# A Nanobody Against the Aspartate Carbamoyltransferase Regulatory Chain

The target is the regulatory chain of a bacterial aspartate carbamoyltransferase.

Target sequence: MLEVTSIRKGIVLDHISSGNGLKIFNKLMLDRVDYPVVLLMNVSSKQMGRKDIIKIENNIDIDLDFLGLIDHHITVNVIEDNKIVSKKKVEIPKKVKGIFSCHNPRCITNFDDYVKPTFHLVSEKTLEYKCSYCEEITKYKL

Starting nanobody, numbered sequentially along the chain: EVQLVESGGGLVQAGGSLRLSCVASGITISDRAMAWYRQPPGNERDWVATIGVFIKIYADSVKGRFTVSRDNAKNTLYLQMNSLEPEDTATYYCWDFDSGIWGQGTLVTVSS

Co-folded model of the target and the binder:
């Protein structure tokens, strides 16, 4: 069993679906922070069978809508003085603003930088969203 | 050609606020990591804050007082500095991780 000691202060992203950890690591650009970061891949999980884990030795501000969009199983644990002081399971966001662009080339959000793309959830099963401006259906992909 | 131009520095009394700007050209800042660094007089360049697409992270010495942000339409990176202390006196630089390019810097002087 592969174990890493707990961190004194920071963030632990737990219950990441196996295979998503590296993708999340890259999208959060964690190779560019000046703090220790640990990525554990494909470790045992009672809840999921297998999971990935990311540990970050700093209290960074992470876009929770991004996490929920990618993997709503994720639990965000805030650690202080070697203790979990906050534990939150992310949710699939019902509304997403500014995270990804609309794939319709004629959508106004692709021409006017002051108009941020906005999407509303239409299917939790397929993680499909409807653009608020052009009504096209789209899906965020890692 | 990648170019980063900082502005907004100046003289301010302790407890005051300043907002620094870094205008980028030759790159689009919206999809990359950018950072602020500072170099106190006679000292090495110290990291201040990093902004990625989905994260922000701060040095402990500035957390709660400084806020990094960007305006993608203006291709501009910002550093809002509140509750300034004399120890914040430095030349402030913006940095683009992908190109490795620094700006020329803008001087902030905090008087006691």
């Amino acid at each position: 069993m592969l174990e890493v000691t707990s961190i004194r202060k920071g963030i632990v992203l737990d219950h990441i679906s196996s295979g998503n950890g590296l993708k999340i690591f890259n999208k959060l650009m964690l190779d560019r922070v000046d703090y220790p970061v640990v990525l554990l891949m494909n470790v045992s999980s009672k809840q999921m069978g297998r999971k990935d884990i990311i540990k970050i030795e700093n209290n960074i501000d992470i876009d929770l809508d991004f996490l929920g969009l990618i993997d709503h199983h994720i639990t965000v644990n805030v650690i202080e003085d070697n203790k979990i002081v906050s534990k939150k399971k992310v949710e699939i966001p019902k509304k997403v603003k500014g995270i990804f662009s609309c794939h319709n080339p004629r959508c106004i959000t692709n021409f006017d930088d002051y108009v941020k793309p906005t999407f509303h959830l239409v299917s939790e099963k397929t993680l499909e969203y409807k653009c608020s401006y052009c009504e096209e259906i789209t899906k965020y992909k890692l | 050609e990648v170019q980063l131009v900082e502005s907004g520095g100046g003289l301010v009394q302790a407890g005051g606020s300043l907002r620094l700007s870094c205008v980028a050209s030759g790159i689009t800042i919206s999809d990359r990591a950018m950072a602020w660094y500072r170099q106190p007089p006679g000292n090495e360049r110290d990291w201040v804050a990093t902004i990625g697409v989905f994260i922000k992270i701060y040095a402990d010495s500035v957390k709660g007082r400084f806020t990094v942000s960007r305006d993608n339409a203006k291709n501009t990176l910002y550093l809002q500095m509140n509750s300034l202390e004399p120890e914040d006196t430095a030349t402030y630089y913006c940095w683009d991780f992908d190109s490795g390019i620094w700006g020329q810097g803008t001087l902030v002087t905090v008087s006691s």

All structures, and all judgments of whether a replacement strengthens, weakens or preserves binding, come from computation rather than measurement.

## CDR2 and the target surface around Leu28

Round 1 makes the replacements Arg32Met, Phe54Met and Phe97Tyr in the binder. Its Arg32, in CDR1, only grazes target Met29. Phe54, in CDR2, lies against target Leu28, Asp63, Phe66 and Ile99 and shares a backbone hydrogen bond with Asp63, while Phe97, in CDR3, rests on target Arg32. As far as binding goes, the combination is predicted to be strongly detrimental. No reliable pose emerges, so no single replacement can be blamed, and the starting design stays.

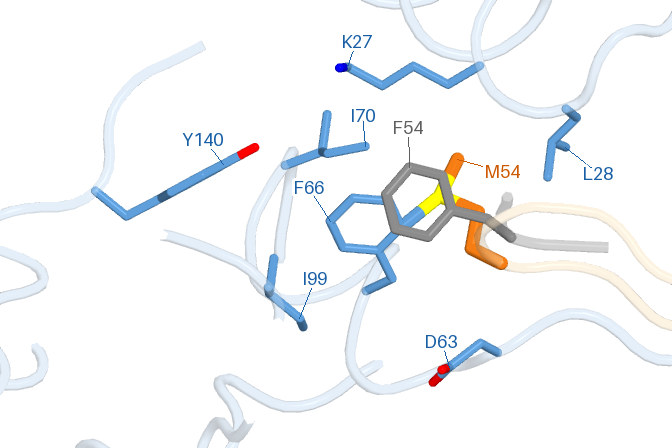
Phe54Met beside target Leu28, Asp63, Phe66 and Ile99, with the old side chain in gray, the new one in orange and target residues in blue. Each close-up shows one of several predicted models, with close polar atoms joined by dashes; the text goes by what most predictions agree on, which may be fewer bonds.

Round 2 introduces Ile55Phe in CDR2, where the isoleucine touches target Leu28 and Ile62. With it installed, the nanobody is expected to prove a superior binder, and it becomes the best design so far. The ring meets target Leu28, Met29 and Ile60. Binder Ala33 and Phe97 also reach Met29, although Trp47 loses target Tyr35 and Phe54 stops packing against Leu28 and Asp63. A broad, nonpolar ring probably covers this hydrophobic patch better than isoleucine does.

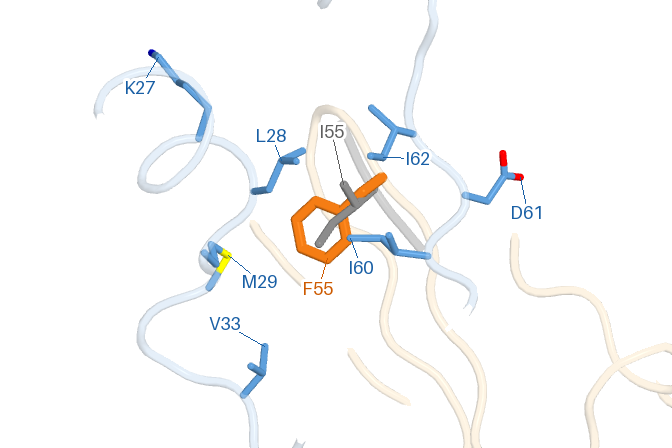
Ile55Phe near target Leu28, Met29, Ile60 and Ile62.

Round 3 pairs Phe54Gly with Lys56Val. Phe54 now leans on target Lys27 and Phe66 and retains its backbone bond to Asp63, and Lys56 makes a similar bond to target Asp61. When both replacements go in, predicted affinity falls sharply. The variant has no dependable placement and is set aside. Removing a ring while altering a nearby backbone anchor may be more than the loop can absorb.

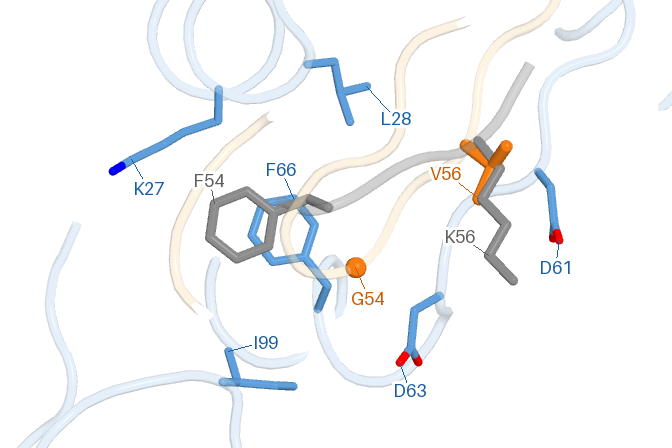
Phe54Gly and Lys56Val near target Lys27, Asp61, Asp63 and Phe66.

Round 4 combines Phe54Gly and Lys56Val with Val53Pro, at a CDR2 position that has no consistent target contact. Relative to the best design so far, the set seems in the model to disfavor complex formation, though less severely than the pair alone, and it is dropped. In a shifted pose, Pro53 touches target Ile99 and both backbone bonds survive. Binder Asp31 gains a hydrogen bond to target Ser101, and Trp47 meets target Val33 and Asp34. However, Phe55 leaves target Met29 and Ile60, and Ile57 leaves target Tyr35. Proline may steady this particular loop without making up for the lost packing.

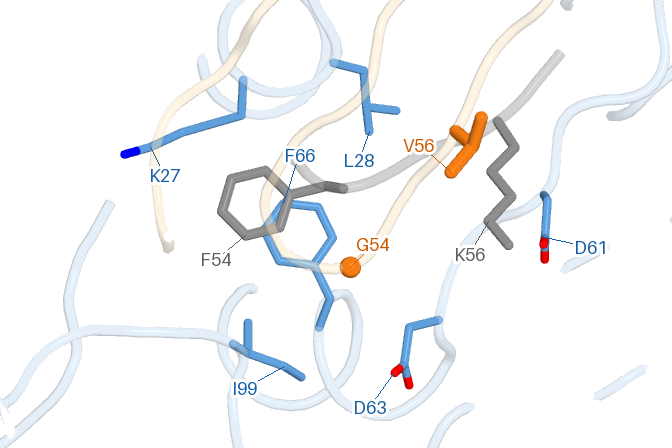
Phe54Gly and Lys56Val alongside target Asp61, Asp63, Phe66 and Ile99.

## Where CDR1 and CDR2 meet the target helices

Round 5 joins Ala33Arg to Phe54Gly. Ala33, in CDR1, touches target Met29, while Phe54 contacts target Lys27, Phe66 and the Asp63 backbone. For binding, the pair is computed to be beneficial, and both replacements are carried forward. The pose shifts, with Arg33 lying along target Lys27 and Met29 and hydrogen bonding to the backbone of Asn26 and Lys27. Gly54 keeps the Asp63 bond, and binder Asp31 engages target Phe100 and Ser101. Phe55 again gives up Met29 and Ile60, and Ile57 gives up Tyr35. Arginine suits backbone carbonyls at a helix end, which may outweigh the like charge of Lys27, and glycine may allow the new fit. Their separate contributions are unknown.

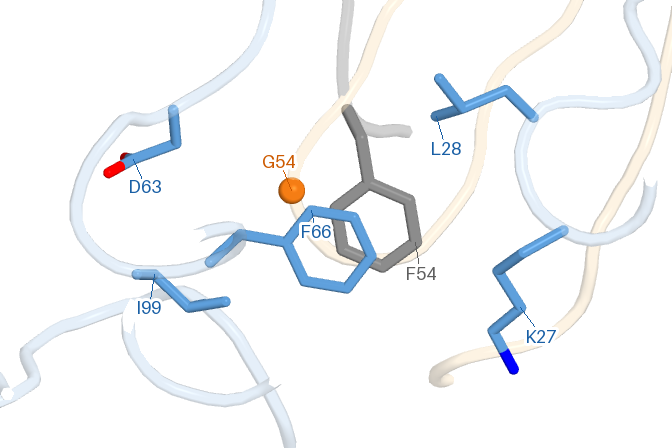
Phe54Gly near target Lys27, Leu28, Asp63 and Phe66.

Round 6 makes Lys56Val alone, at the residue whose backbone bonds to target Asp61. With valine installed, the design is predicted to be an inferior binder, so lysine stays. Val56 scarcely reaches Asp61, and Arg33 loses its bond to the target Lys27 backbone. Valine kept the Asp61 bond in round 4, so it does not forbid that geometry. The loss of a positive charge near the acidic Asp61 could help explain why every valine variant fares poorly.

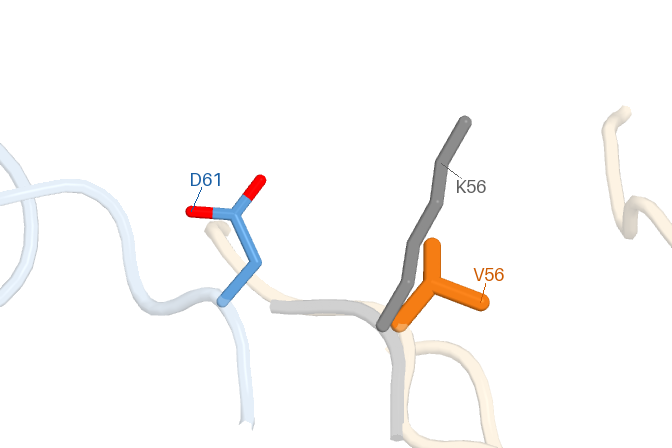
Lys56Val next to target Asp61.

Round 7 brings in Phe55Asn and Phe97Trp. Phe55 now sits among target Lys27, Leu28, Ile62 and Phe66, and Phe97 touches target Met29. Once the pair is in the binder, modelled affinity drops steeply, no trustworthy pose is found, and neither is kept. A small polar amide seems ill suited to the hydrophobic surroundings of position 55, but the bulkier tryptophan may share responsibility.

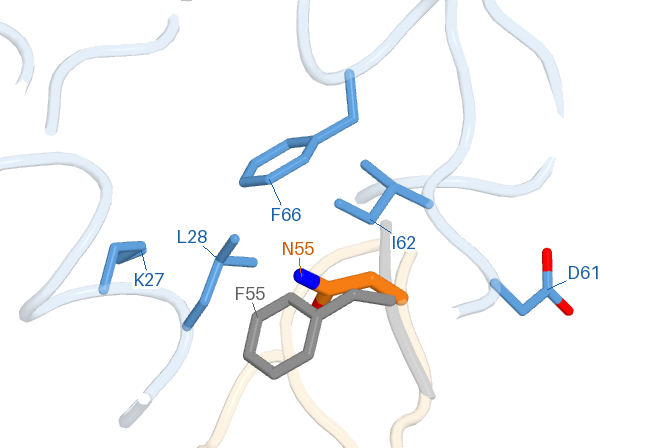
Phe55Asn, with the variant laid onto the earlier design's pose, near target Lys27, Leu28, Ile62 and Phe66.

Round 8 applies Arg33Gln, Gly54Tyr and Phe55Lys. These alter the arginine bonded to the target Asn26 and Lys27 backbone, the glycine bonded to target Asp63, and the ring beside target Leu28. Against the best design so far, they appear computationally to disfavor the complex heavily and are discarded. Without a credible pose the cause is uncertain, although a charge in the hydrophobic patch and renewed bulk at position 54 are both plausible.

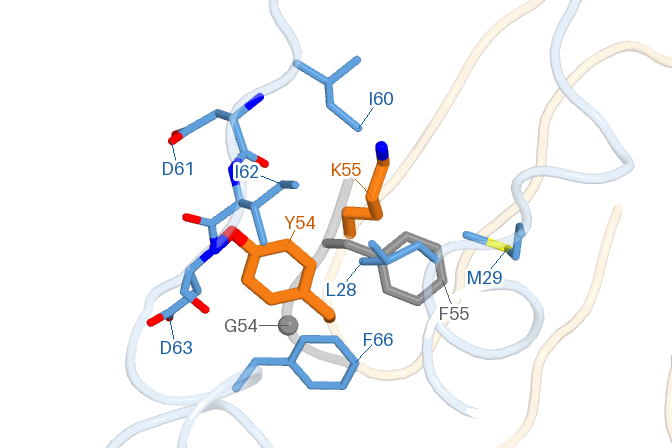
Phe55Lys and Gly54Tyr near target Leu28, Ile62, Asp63 and Phe66.

## The flanks and center of CDR2

Round 9 makes the single replacement Tyr58Asp, at a CDR2 residue that only brushes target Tyr35. Its predicted effect on binding is severely detrimental, with no settled pose, and tyrosine is retained. So slight a contact does not explain the result. The ring may support the nanobody's own structure, or a negative charge may be unwelcome near the target's acidic loops.

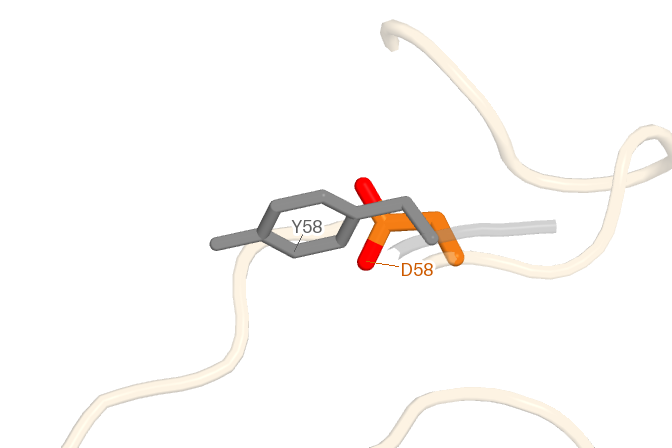
Tyr58Asp, with no target residue close enough to be drawn.

Round 10 combines Gly54Val, Phe55Tyr and Phe97Trp. The outgoing residues supply, respectively, the backbone bond to target Asp63, the packing around target Leu28 and Phe66, and a contact with target Met29. With these installed, the nanobody is expected to be a far inferior binder. It cannot be placed reliably and is not pursued. Each replacement adds volume, so crowding is possible, but aromatic character at position 55 evidently does not guarantee a fit.

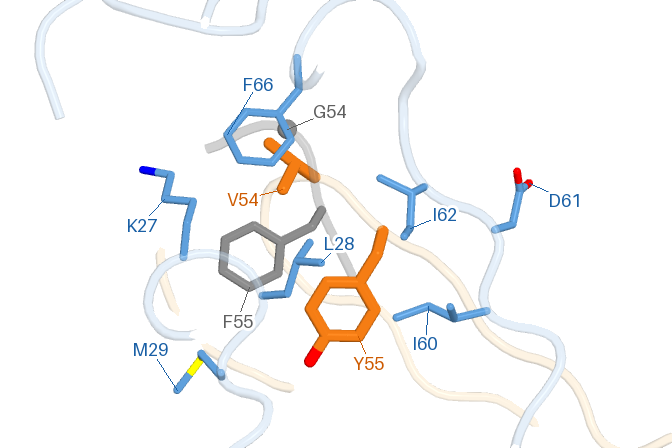
Phe55Tyr and Gly54Val near target Lys27, Leu28, Ile62 and Phe66.

Round 11 pairs Arg33Tyr with Val53Pro. Arg33 holds the backbone of target Asn26 and Lys27, and Val53, in the present pose, nestles against target Phe66, Ile99 and Tyr140. When the two are put in, computed affinity falls a long way, no convincing pose remains, and the design is left unchanged. Tyrosine probably cannot reproduce the arginine's hydrogen bonds. Proline was compatible with a pose in round 4, but here it displaces a valine that has acquired contacts.

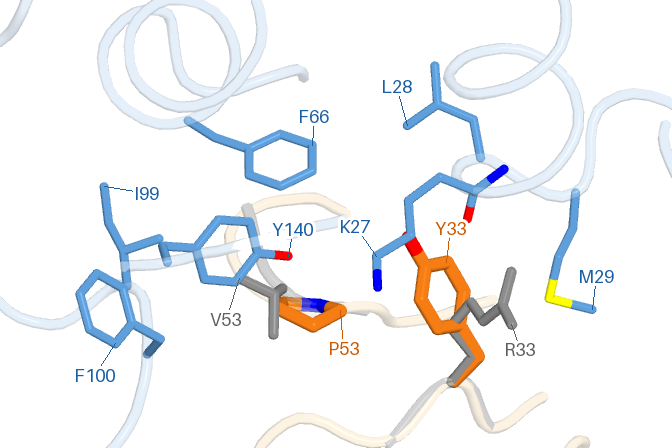
Arg33Tyr and Val53Pro, with the variant laid onto the earlier design's pose, near target Lys27, Met29, Phe66, Ile99 and Tyr140.

## The target's Met29 loop and the patch at Phe66

Round 12 introduces Thr50Ser, Ile57Tyr and Phe97Tyr. Thr50, in CDR2, and Phe97 both touch target Met29, while Ile57 rests on target Leu28 and Ile60. Relative to the best design so far, the trio is predicted to favor complex formation, and all are adopted. Ser50 keeps the Met29 contact. Tyr57 packs against target Leu28, Leu30, Val33 and Ile60 and hydrogen bonds to the Leu28 backbone. Tyr97 spans target Met29, Asp31 and Arg32, with a hydrogen bond to that aspartate. Phe55 regains Met29, Trp47 loses target Arg32, and Arg33 sheds both its bond to Lys27 and the close approach of like charges.

Tyrosine plausibly suits this loop by offering a ring to its nonpolar parts and a hydroxyl to its polar groups. The credit cannot be divided, however, and Phe97Tyr also appeared in the unsuccessful combination of round 1.

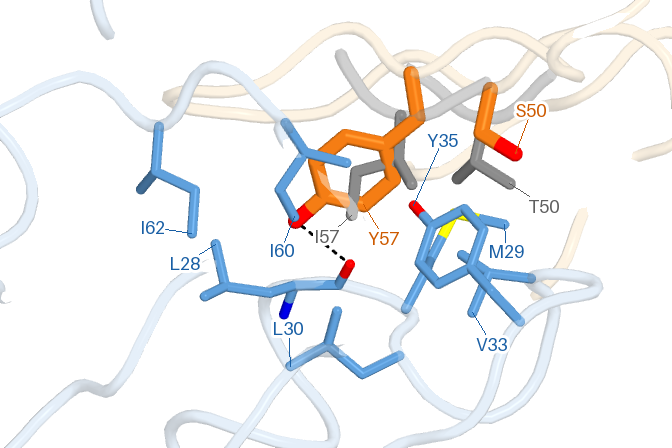
Ile57Tyr and Thr50Ser near target Leu28, Met29, Leu30, Val33 and Ile60.

Round 13 makes Val53Met, where the valine contacts target Phe66, Ile99, Phe100 and Tyr140. As far as predicted binding goes, the replacement is about neutral, and valine stays. Methionine touches the same residues, suggesting that this hydrophobic patch accepts extra length without rewarding it.

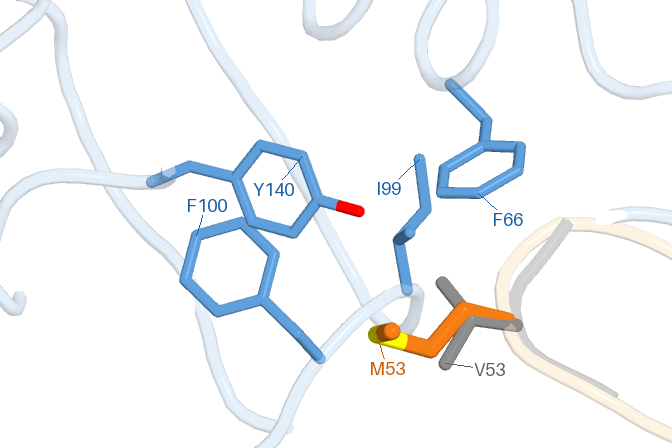
Val53Met among target Phe66, Ile99, Phe100 and Tyr140.

Round 14 combines Arg33Ala, Phe55Ile and Gly100Arg. Arg33 bonds to the target Asn26 backbone and lies along Lys27 and Met29, Phe55 covers target Leu28 and Met29, and Gly100, in CDR3, has no lasting contact. With these installed, the design is computed to be a much poorer binder, lacks a reliable pose, and is set aside. Shrinking the side chains at 33 and 55 probably strips support from around Met29, while the part played by Arg100 is unknown.

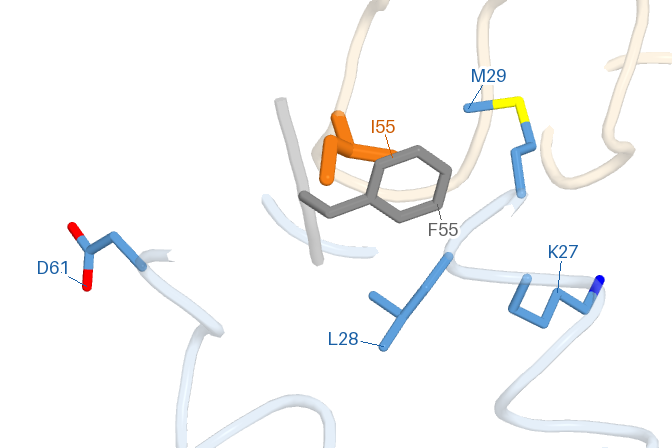
Phe55Ile near target Lys27, Leu28, Met29 and Asp61.

Round 15 makes Phe55Ile by itself, replacing the ring that covers target Leu28 and Met29. When isoleucine goes in, predicted affinity falls markedly, so phenylalanine remains. Ile55 reaches only Leu28, and hydrogen bonds from binder Tyr37 to target Arg32 and from Gly54 to target Asp63 disappear. This isolated reversal agrees with round 2 and suggests that the ring both covers Met29 and helps seat the surrounding interface.

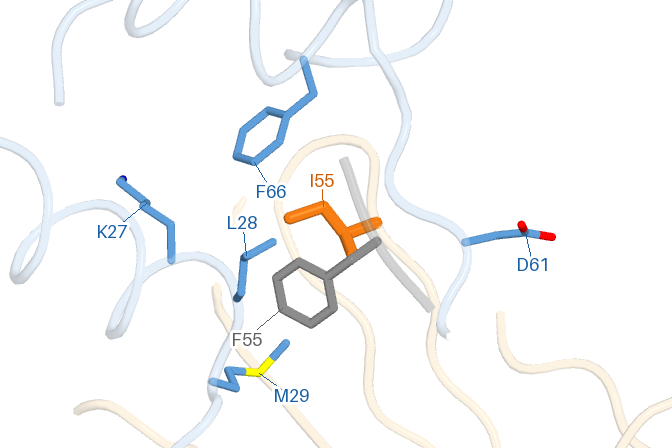
Phe55Ile beside target Leu28, Met29, Asp61 and Phe66.

## The complete interface

The best design overall is that of round 12, carrying Ala33Arg, Thr50Ser, Phe54Gly, Ile55Phe, Ile57Tyr and Phe97Tyr. It is predicted to bind far better than the starting nanobody, and its interface is modelled with confidence.

Final sequence: EVQLVESGGGLVQAGGSLRLSCVASGITISDRRMAWYRQPPGNERDWVASIGVGFKYYADSVKGRFTVSRDNAKNTLYLQMNSLEPEDTATYYCWDYDSGIWGQGTLVTVSS

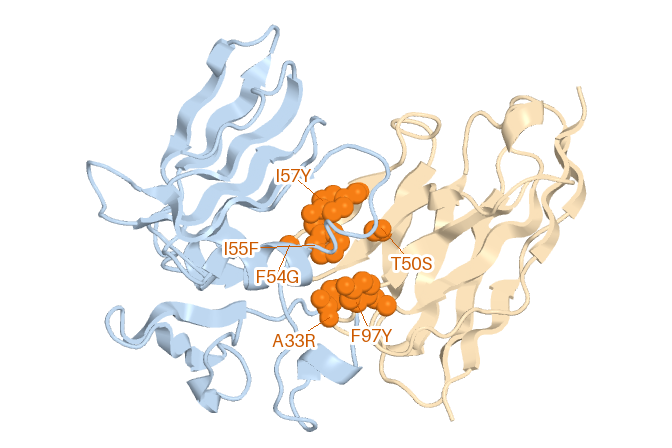
The whole final complex, with the target in pale blue, the binder in pale orange and side chains that differ from the start as orange spheres.

The predictions favor a binder that surrounds the target stretch from Asn26 to Tyr35, especially Leu28 and Met29. Phenylalanine at binder position 55 has the clearest support. Tyrosines at 57 and 97, favored together with serine at 50, add ring packing and hydrogen bonds along this stretch. Arginine at 33, favored together with glycine at 54, reaches the target's helical backbone, while the glycine preserves a backbone bond to target Asp63. Position 53 suits a nonpolar side chain, valine or methionine, against target Phe66, Ile99, Phe100 and Tyr140. Around this core, binder Asp31 hydrogen bonds to target Ser101, Tyr37 and Trp95 meet target Arg32, and Trp47 covers target Val33 to Tyr35.

The predictions argue directly against isoleucine at 55, valine at 56 and aspartate at 58, so Lys56 and Tyr58 are best kept despite their sparse contacts. Polar or charged residues at 55, renewed bulk at 54, tryptophan at 97 and loss of Arg33 also look unfavorable, although each appears only alongside other replacements.